The target is ribosome-binding factor A from Bradymonadales.

Target sequence: MAHSKRGYKRSTRVAQQLHEVIAMLLLSDVDDPRVQKVQVISVEVSPDLTNAKIFYVMLDQREADPKTQAGLERIEGYLKHEIGKQLDLRYMPHLTFIYDESVERGRHMDELLSNLDIPEEDV

Starting minibinder sequence: MSEEEIKRIVREVVKENLPELKLEALESGDLEEFKKIMKIIKKNMSKKQMKVFQEILVKGGRKALRKLIIEEFKEVLNQ

The two are predicted to dock like this:
């Protein structure tokens, strides 16, 4: 569902702020071993600012881990509390954690392309 | 806010916590050492300075931030 353009720009700014805060919290403040190796890749916030999709990968493996997913879901309340301390949000979106399988396919493609001697400067 | 100011803070933290902090552990990817130094750095930063660290983390991931810390750690040891 598309909302106004102003809602879209605001959701992009909130997504960037959430990415910054959540990534640092997971690194510095969260000690749960199930989530220690999570890297947040991107955040998408719905235009109405009610839902945030947190896309992540695992630093030490190339596939989803149900224990990690459960760990992330268990700390959602803690993350929301800390986000509220650091960001001036009118409403706190619900956080949905999604393992990003497309990043793993991109890593695999990069491995294949590195064997084709493609110049870095072509991008 | 410049990366030079962030590098200075990292060097100060390393100097003040040397023999406890271990470069070898950080270089080997030891997560506990990385988290330890990040907690200490966070204590020594203003909100504005922390935002720069957060931006580095988002743009380059944990790898970029770890590399910055390792480089500054090496600078301290060369003094």
């Amino acid at each position: 569902m598309a909302h106004s353009k102003r809602g879209y720009k605001r959701s992009t700014r909130v997504a960037q702020q959430l990415h910054e805060v959540i990534a640092m919290l997971l690194l510095s403040d969260v000690d749960d071993p199930r989530v220690q190796k999570v890297q947040v890749i991107s955040v998408e916030v719905s235009p109405d600012l009610t839902n945030a999709k947190i896309f992540y990968v695992m630093l030490d493996q190339r596939e989803a881990d149900p224990k990690t997913q459960a760990g992330l879901e268990r700390i959602e309340g803690y993350l929301k509390h800390e986000i509220g301390k650091q960001l001036d949000l009118r409403y706190m979106p619900h956080l949905t954690f999604i393992y990003d399988e497309s990043v793993e396919r991109g890593r695999h493609m990069d491995e294949l392309l590195s064997n084709l001697d493609i110049p870095e400067e072509d991008v | 806010m410049s990366e030079e100011e962030i590098k200075r803070i990292v060097r100060e933290v390393v100097k003040e916590n040397l023999p406890e902090l271990k470069l070898e552990a950080l270089e080997s990817g030891d997560l506990e050492e990385f988290k330890k130094i990040m907690k200490i750095i966070k204590k020594n930063m203003s909100k504005k300075q922390m935002k720069v660290f957060q931006e580095i983390l988002v743009k380059g991931g944990r790898k970029a931030l770890r590399k910055l810390i390792i480089e500054e750690f090496k600078e301290v040891l060369n003094q």

All structures and binding effects described here are computed rather than measured.

Design 1. In the starting binder, which is the first parent, helix 3 rests F34 against target L27, while K39 touches target S28 and forms a salt bridge with target D31. What do F34→L and K39→R do?

Prediction: Computed binding is about the same, and the parent is kept. L34 still touches target L27, and R39 keeps lysine's contacts while adding a hydrogen bond to the target S28 backbone. Nearby, binder K35 trades its bond to the target L26 backbone for a salt bridge with target D31. Both substitutions preserve the side chain's character, which probably explains the tolerance.

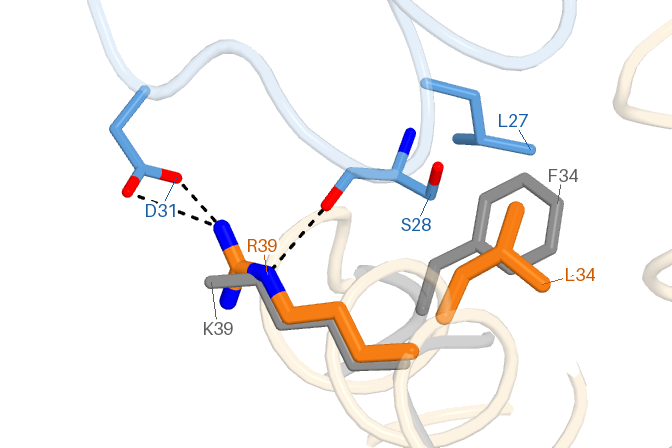
F34→L and K39→R near target L27, S28 and D31, with old side chains gray, new ones orange and target residues blue. Dashes in these pictures mark polar contacts in a single prediction; the description keeps to bonds found in a majority of the models.

Design 2. Binder Q54, in helix 4, lies against target E20 and M24 and hydrogen-bonds to target Q86. R62, in helix 5, touches target L27 and bonds to the backbone of target Q36 and V38. How do Q54→F and R62→Y fare?

Prediction: The pair is predicted to impair binding. F54 covers target H19, E20, A23 and M24, while Y62 touches target L27 and L59 and still bonds to target V38. The binder shifts, and the bonds to target Q86, Q36 and V30 disappear. The added aromatic surface apparently fails to repay these losses.

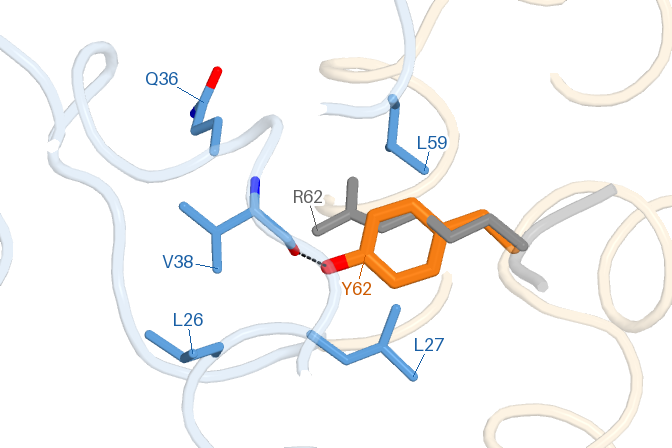
R62→Y near target L27, Q36, V38 and L59, with the parent overlaid on the new pose.

Design 3. Binder K51, in helix 4, forms a salt bridge with target E20, while Q54 bonds to target Q86 and R62 to the target backbone. What follows from K51→Y, Q54→N and R62→Q?

Prediction: Computed binding drops sharply, and the binder cannot be placed reliably. Removing two positive charges and shortening two polar side chains may break too many links at once.

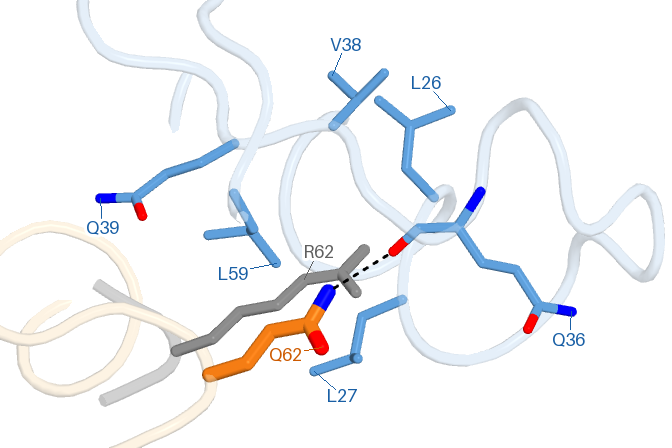
R62→Q near target L27, Q36 and V38.

Design 4. Target E20 pairs with binder K51 but also sits near the like charge of binder E55, in helix 4. What about K51→Q with E55→D?

Prediction: This is a predicted loss. Q51 makes no lasting contact, and D55 remains near target E20. The likely cost is that an attraction goes while the repulsion stays.

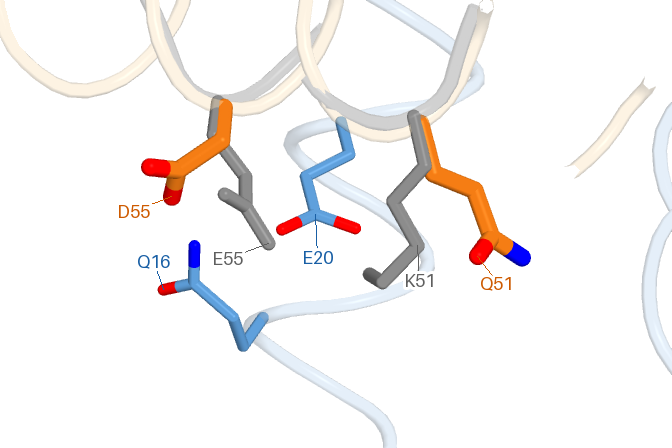
K51→Q and E55→D beside target Q16 and E20.

Design 5. Binder K35, in helix 3, touches target L27 and hydrogen-bonds to the backbone of target L26, L27 and V30. Q54 bonds to target Q86. How does binding respond to K35→R and Q54→L?

Prediction: Computed binding goes down. R35 keeps the backbone bonds, adding contacts with target S28 and Q36 and a salt bridge with target D31. L54 stays against target E20 and M24, but its side chain cannot hydrogen-bond. That is a plausible cause, although neither substitution is tested alone.

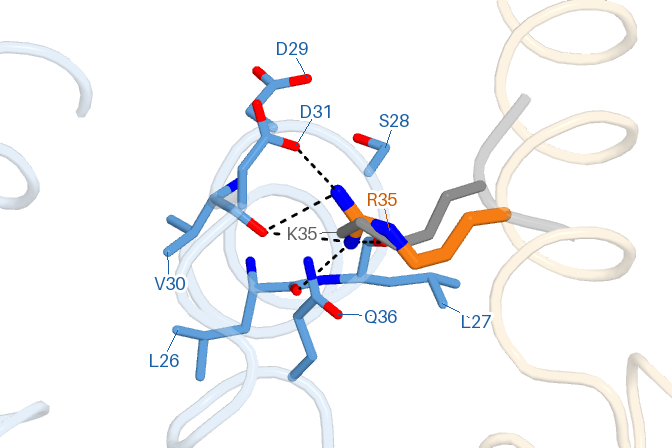
K35→R beside target L26 through D31 and Q36.

Design 6. Along binder helix 3, M38 touches target M24 and L27, while K39 and K42 form salt bridges with target D31 and D29, respectively. What do M38→I, K39→S and K42→L bring?

Prediction: They bring a large predicted loss, with no dependable bound structure. Serine and leucine cannot form salt bridges, so the target's two aspartates probably lose their partners. Isoleucine's branching may also matter.

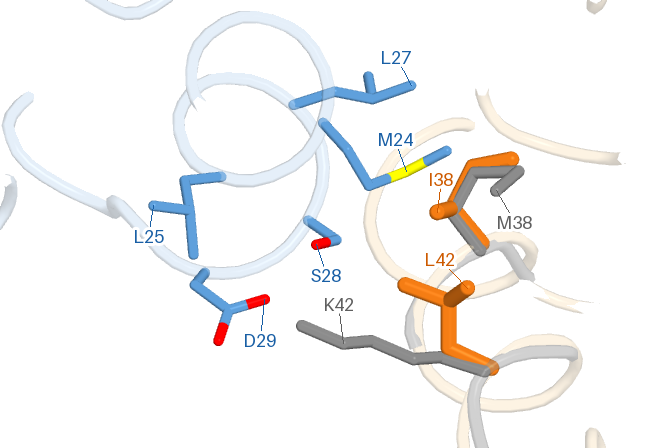
M38→I and K42→L, overlaid on the parent's pose, near target M24, L27 and D29.

Design 7. Binder K35 reaches the target backbone around L27, and binder Q54 reaches target Q86. What happens with K35→S and Q54→N?

Prediction: Computed binding falls steeply, leaving the binder's position uncertain. Both replacements are polar, but they may be too short to make the original hydrogen bonds.

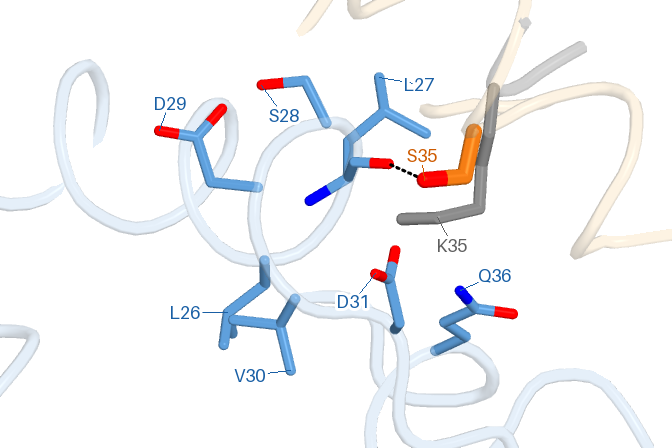
K35→S near target L26, L27 and V30.

Design 8. Binder L31, in helix 3, touches target Q36, and L57, in helix 4, sits on target A23, M24 and L27. G61, in a binder loop, grazes target Q39. How do L31→H, L57→I and G61→N fare?

Prediction: They are predicted to impair binding severely, and no trustworthy complex emerges. Isoleucine may fit the hydrophobic patch poorly, or the loop may need glycine's flexibility, but the effects cannot be separated.

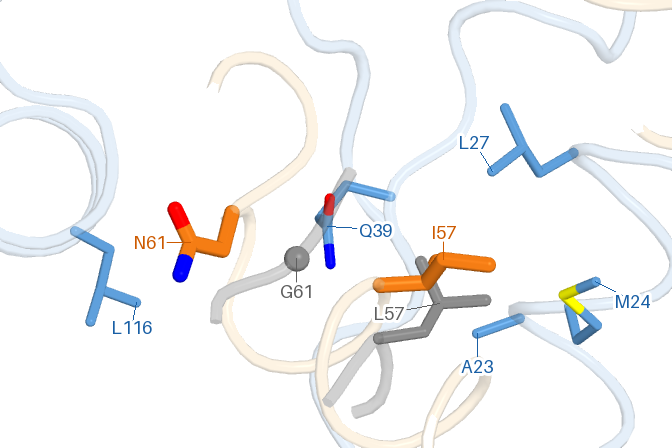
L57→I and G61→N near target A23, M24, L27 and Q39.

Design 9. Binder L31 touches target Q36, Q54 bonds to target Q86, and K47, in helix 4, has no persistent target partner. What comes of L31→Y, K47→S and Q54→M?

Prediction: The predicted loss is large. Y31 still touches target Q36, S47 stays free, and M54 meets target E20 and M24 without bonding to Q86. Binder K35 gains a salt bridge with target D31 but releases the backbone of target L26 and L27. The missing hydrogen bonds may be responsible.

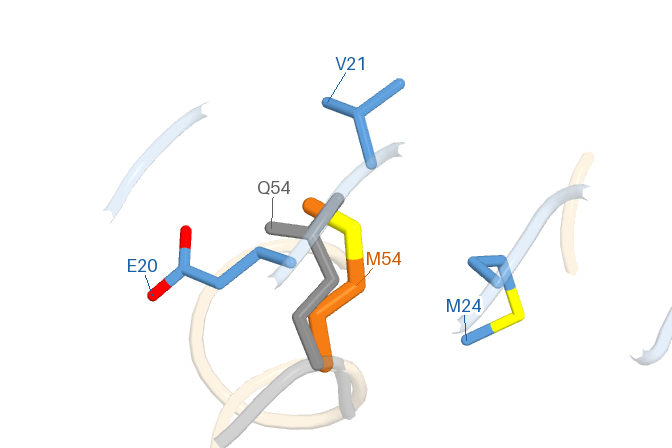
Q54→M near target E20, V21 and M24, with the parent overlaid on the new pose.

Design 10. Binder K35 and R62 both bond to the target backbone, while K47 makes no regular contact. What do K35→R, K47→F and R62→K do?

Prediction: Computed binding goes far down, with no reliable placement. The swaps at binder positions 35 and 62 preserve charge, so side-chain shape may matter there, though F47 could also contribute.

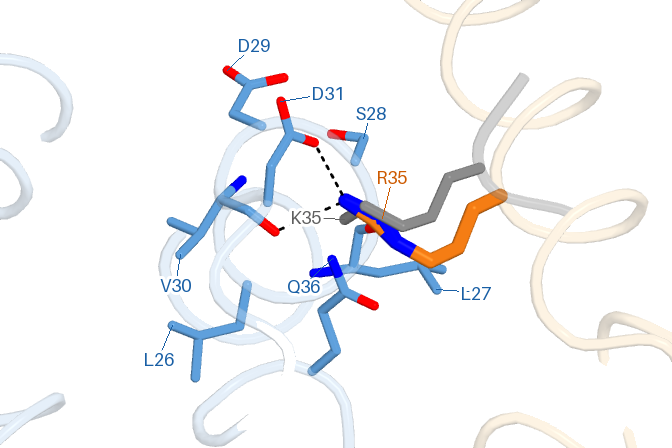
K35→R near target L26, L27, V30 and D31.

Design 11. The parent is still the starting binder. Its L31 touches target Q36, its M38 lies on target M24 and L27, and its K39 pairs with target D31. What follows from L31→M, M38→A and K39→R?

Prediction: The result is a large predicted gain, and all three substitutions pass into the new parent. M31 only brushes target L27, Q36 and L59. A38 sits against target L27 and S28, while R39 keeps the salt bridge and bonds to the target S28 backbone. Alanine is small and favors helices, so it may help helix 3 settle onto the target. K39→R also appears in the neutral design 1, which hints that the other substitutions matter, without isolating either.

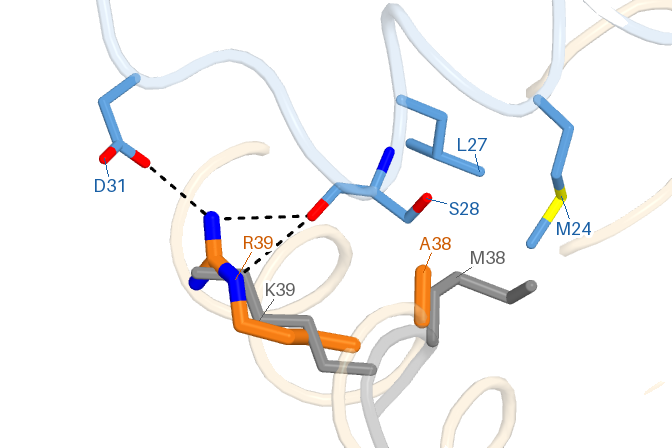
M38→A and K39→R near target M24, L27, S28 and D31.

Design 12. Binder V58, in helix 4, touches target H19 and E20, Q54 bonds to target Q86, and S2, in a loop, has no stable target contact. How do S2→M, Q54→M and V58→A fare?

Prediction: Computed binding falls well below the new parent's. M2 stays free, and A58 keeps valine's partners. M54 touches target E20 and M24 but loses the hydrogen bond. Binder F53 replaces M50 against target M24, and binder A38 leaves target S28. Either the lost bond or this rearrangement could be costly.

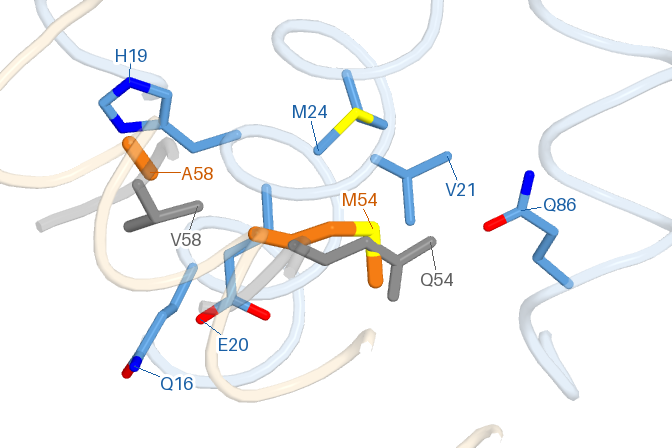
Q54→M and V58→A near target H19, E20, M24 and Q86.

Design 13. Binder E3, in helix 1, has no lasting target contact, while V58 meets target H19 and E20. What about E3→L with V58→A?

Prediction: The pair is predicted to impair binding greatly. L3 finds no target partner, and A58 keeps valine's. Binder K35 gains a salt bridge with target D31, and K42 reaches target M24. The rearrangement of design 12 recurs, suggesting that V58→A alters how the binder sits in these two designs, though E3→L may have its own cost.

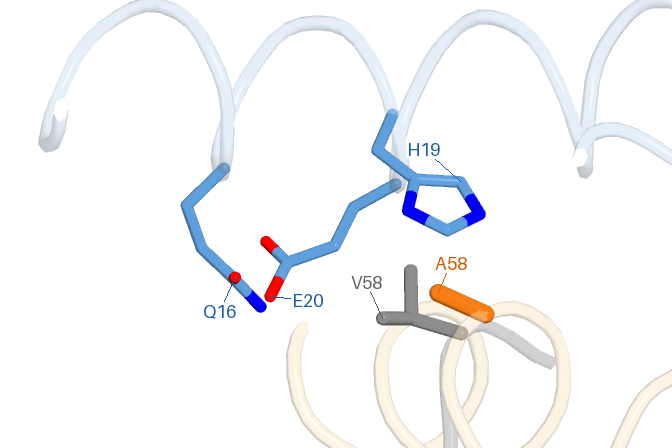
V58→A beside target Q16, H19 and E20.

Design 14. Binder F34 and R62 both touch target L27, and in this parent R62 bonds to the backbone of target L26 and Q36. What do F34→L and R62→I bring?

Prediction: A large predicted loss follows, and the bound arrangement is unresolved. F34→L is tolerated in design 1, but shrinking both neighbors of target L27 while removing arginine's hydrogen bonds may be too much together.

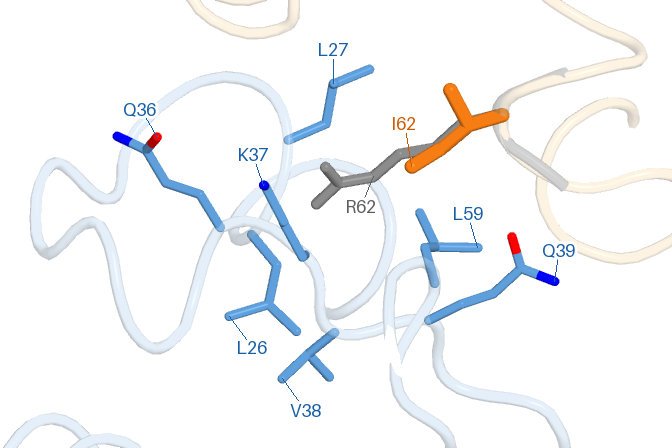
R62→I, overlaid on the parent's pose, near target L26, L27, Q36 and L59.

Design 15. Binder K35 bonds to the backbone of target L27 and V30, and A38 touches target L27 and S28. How does binding respond to K35→F and A38→M?

Prediction: Computed binding goes down sharply. F35 lies against target L27 and Q36 without hydrogen bonds, M38 returns to target M24 and L27, and R39 leans on target S28. Losing lysine's bonds and restoring bulk at binder position 38 may both contribute.

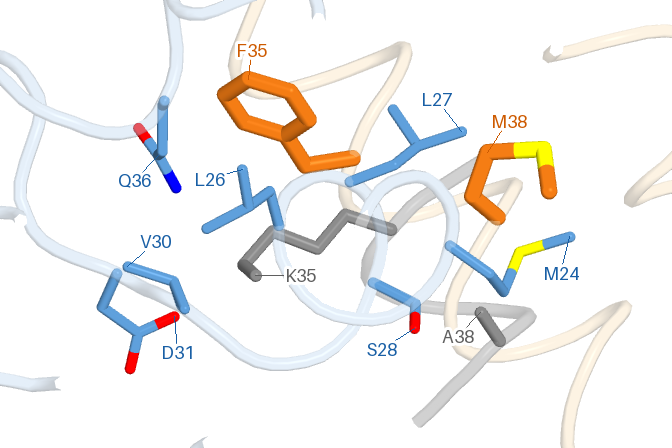
K35→F and A38→M near target M24, L27, S28, V30 and Q36.

Design 16. Binder K35 and R62 bond to the target backbone, while L65, in helix 5, skims target L27. What comes of K35→L, R62→H and L65→K?

Prediction: The predicted loss is severe, with no credible placement of the binder. Leucine cannot replace lysine's hydrogen bonds, and a new charge near hydrophobic target L27 may add to the cost. Histidine's share is unclear.

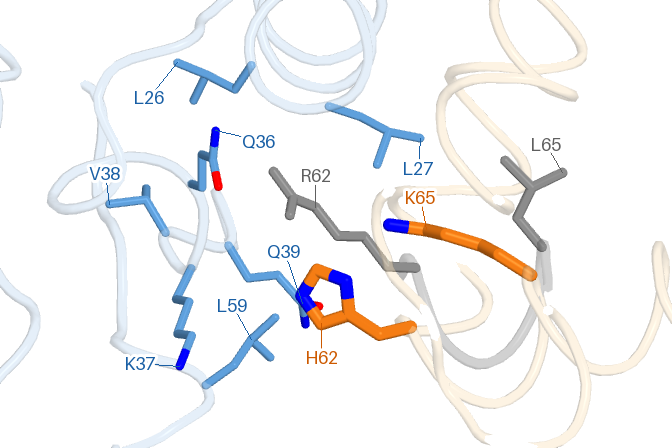
R62→H and L65→K, overlaid on the parent's pose, near target L26, L27 and Q36.

Design 17. Binder V58 touches target H19 and E20, while R62 touches target L27 and bonds to the backbone of target L26 and Q36. What do V58→A and R62→I do?

Prediction: Together they are predicted to improve binding, and both are kept. A58 retains valine's partners. I62 rests on target L59, and a backbone hydrogen bond links it to target Q39. Binder M31 also settles on target L59, while R39 touches target S28 without bonding to it. Each substitution appears earlier in designs with large predicted losses, so they may depend on each other. Perhaps the smaller alanine lets isoleucine reach a hydrophobic partner.

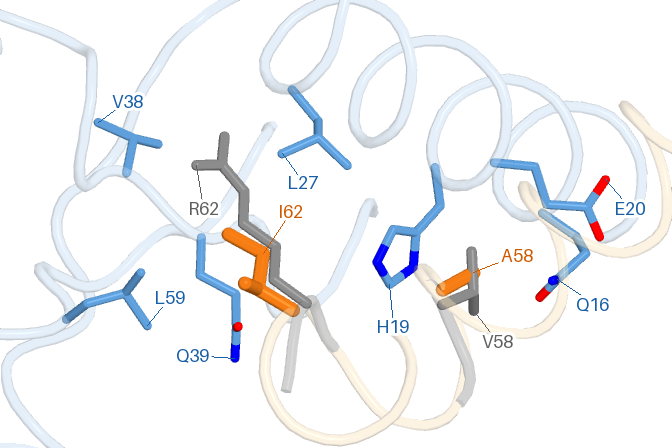
V58→A and R62→I near target H19, E20, Q39 and L59.

Design 17 is the best overall, with predicted binding far better than the starting binder's. It carries L31→M, M38→A, K39→R, V58→A and R62→I, and its interface is modelled with confidence.

Final sequence: MSEEEIKRIVREVVKENLPELKLEALESGDMEEFKKIARIIKKNMSKKQMKVFQEILAKGGIKALRKLIIEEFKEVLNQ

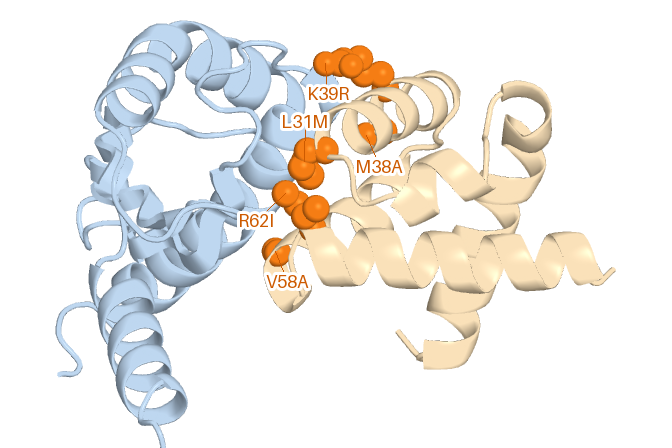
The final complex, with the target pale blue, the binder pale orange and side chains that differ from the start as orange spheres.

The predictions favor a binder that covers target A23, M24 and L27 with hydrophobic side chains, here F34, M50 and L57, and surrounds them with well-placed polar groups. Binder K35 bonds to the target backbone, and Q54 bonds to target Q86. Every design replacing either is a predicted loss, although each also carries other substitutions. Positive side chains at binder positions 39, 42 and 51 complement target D31, D29 and E20, respectively.

The predicted gains come as combinations: a small A38 with M31 and R39, then a small A58 with a hydrophobic I62 facing target L59. The predictions argue against removing the salt bridges, trading the hydrogen bonds at binder positions 35 and 54 for hydrophobic contact, shortening those two side chains, or adopting either V58→A or R62→I without the other.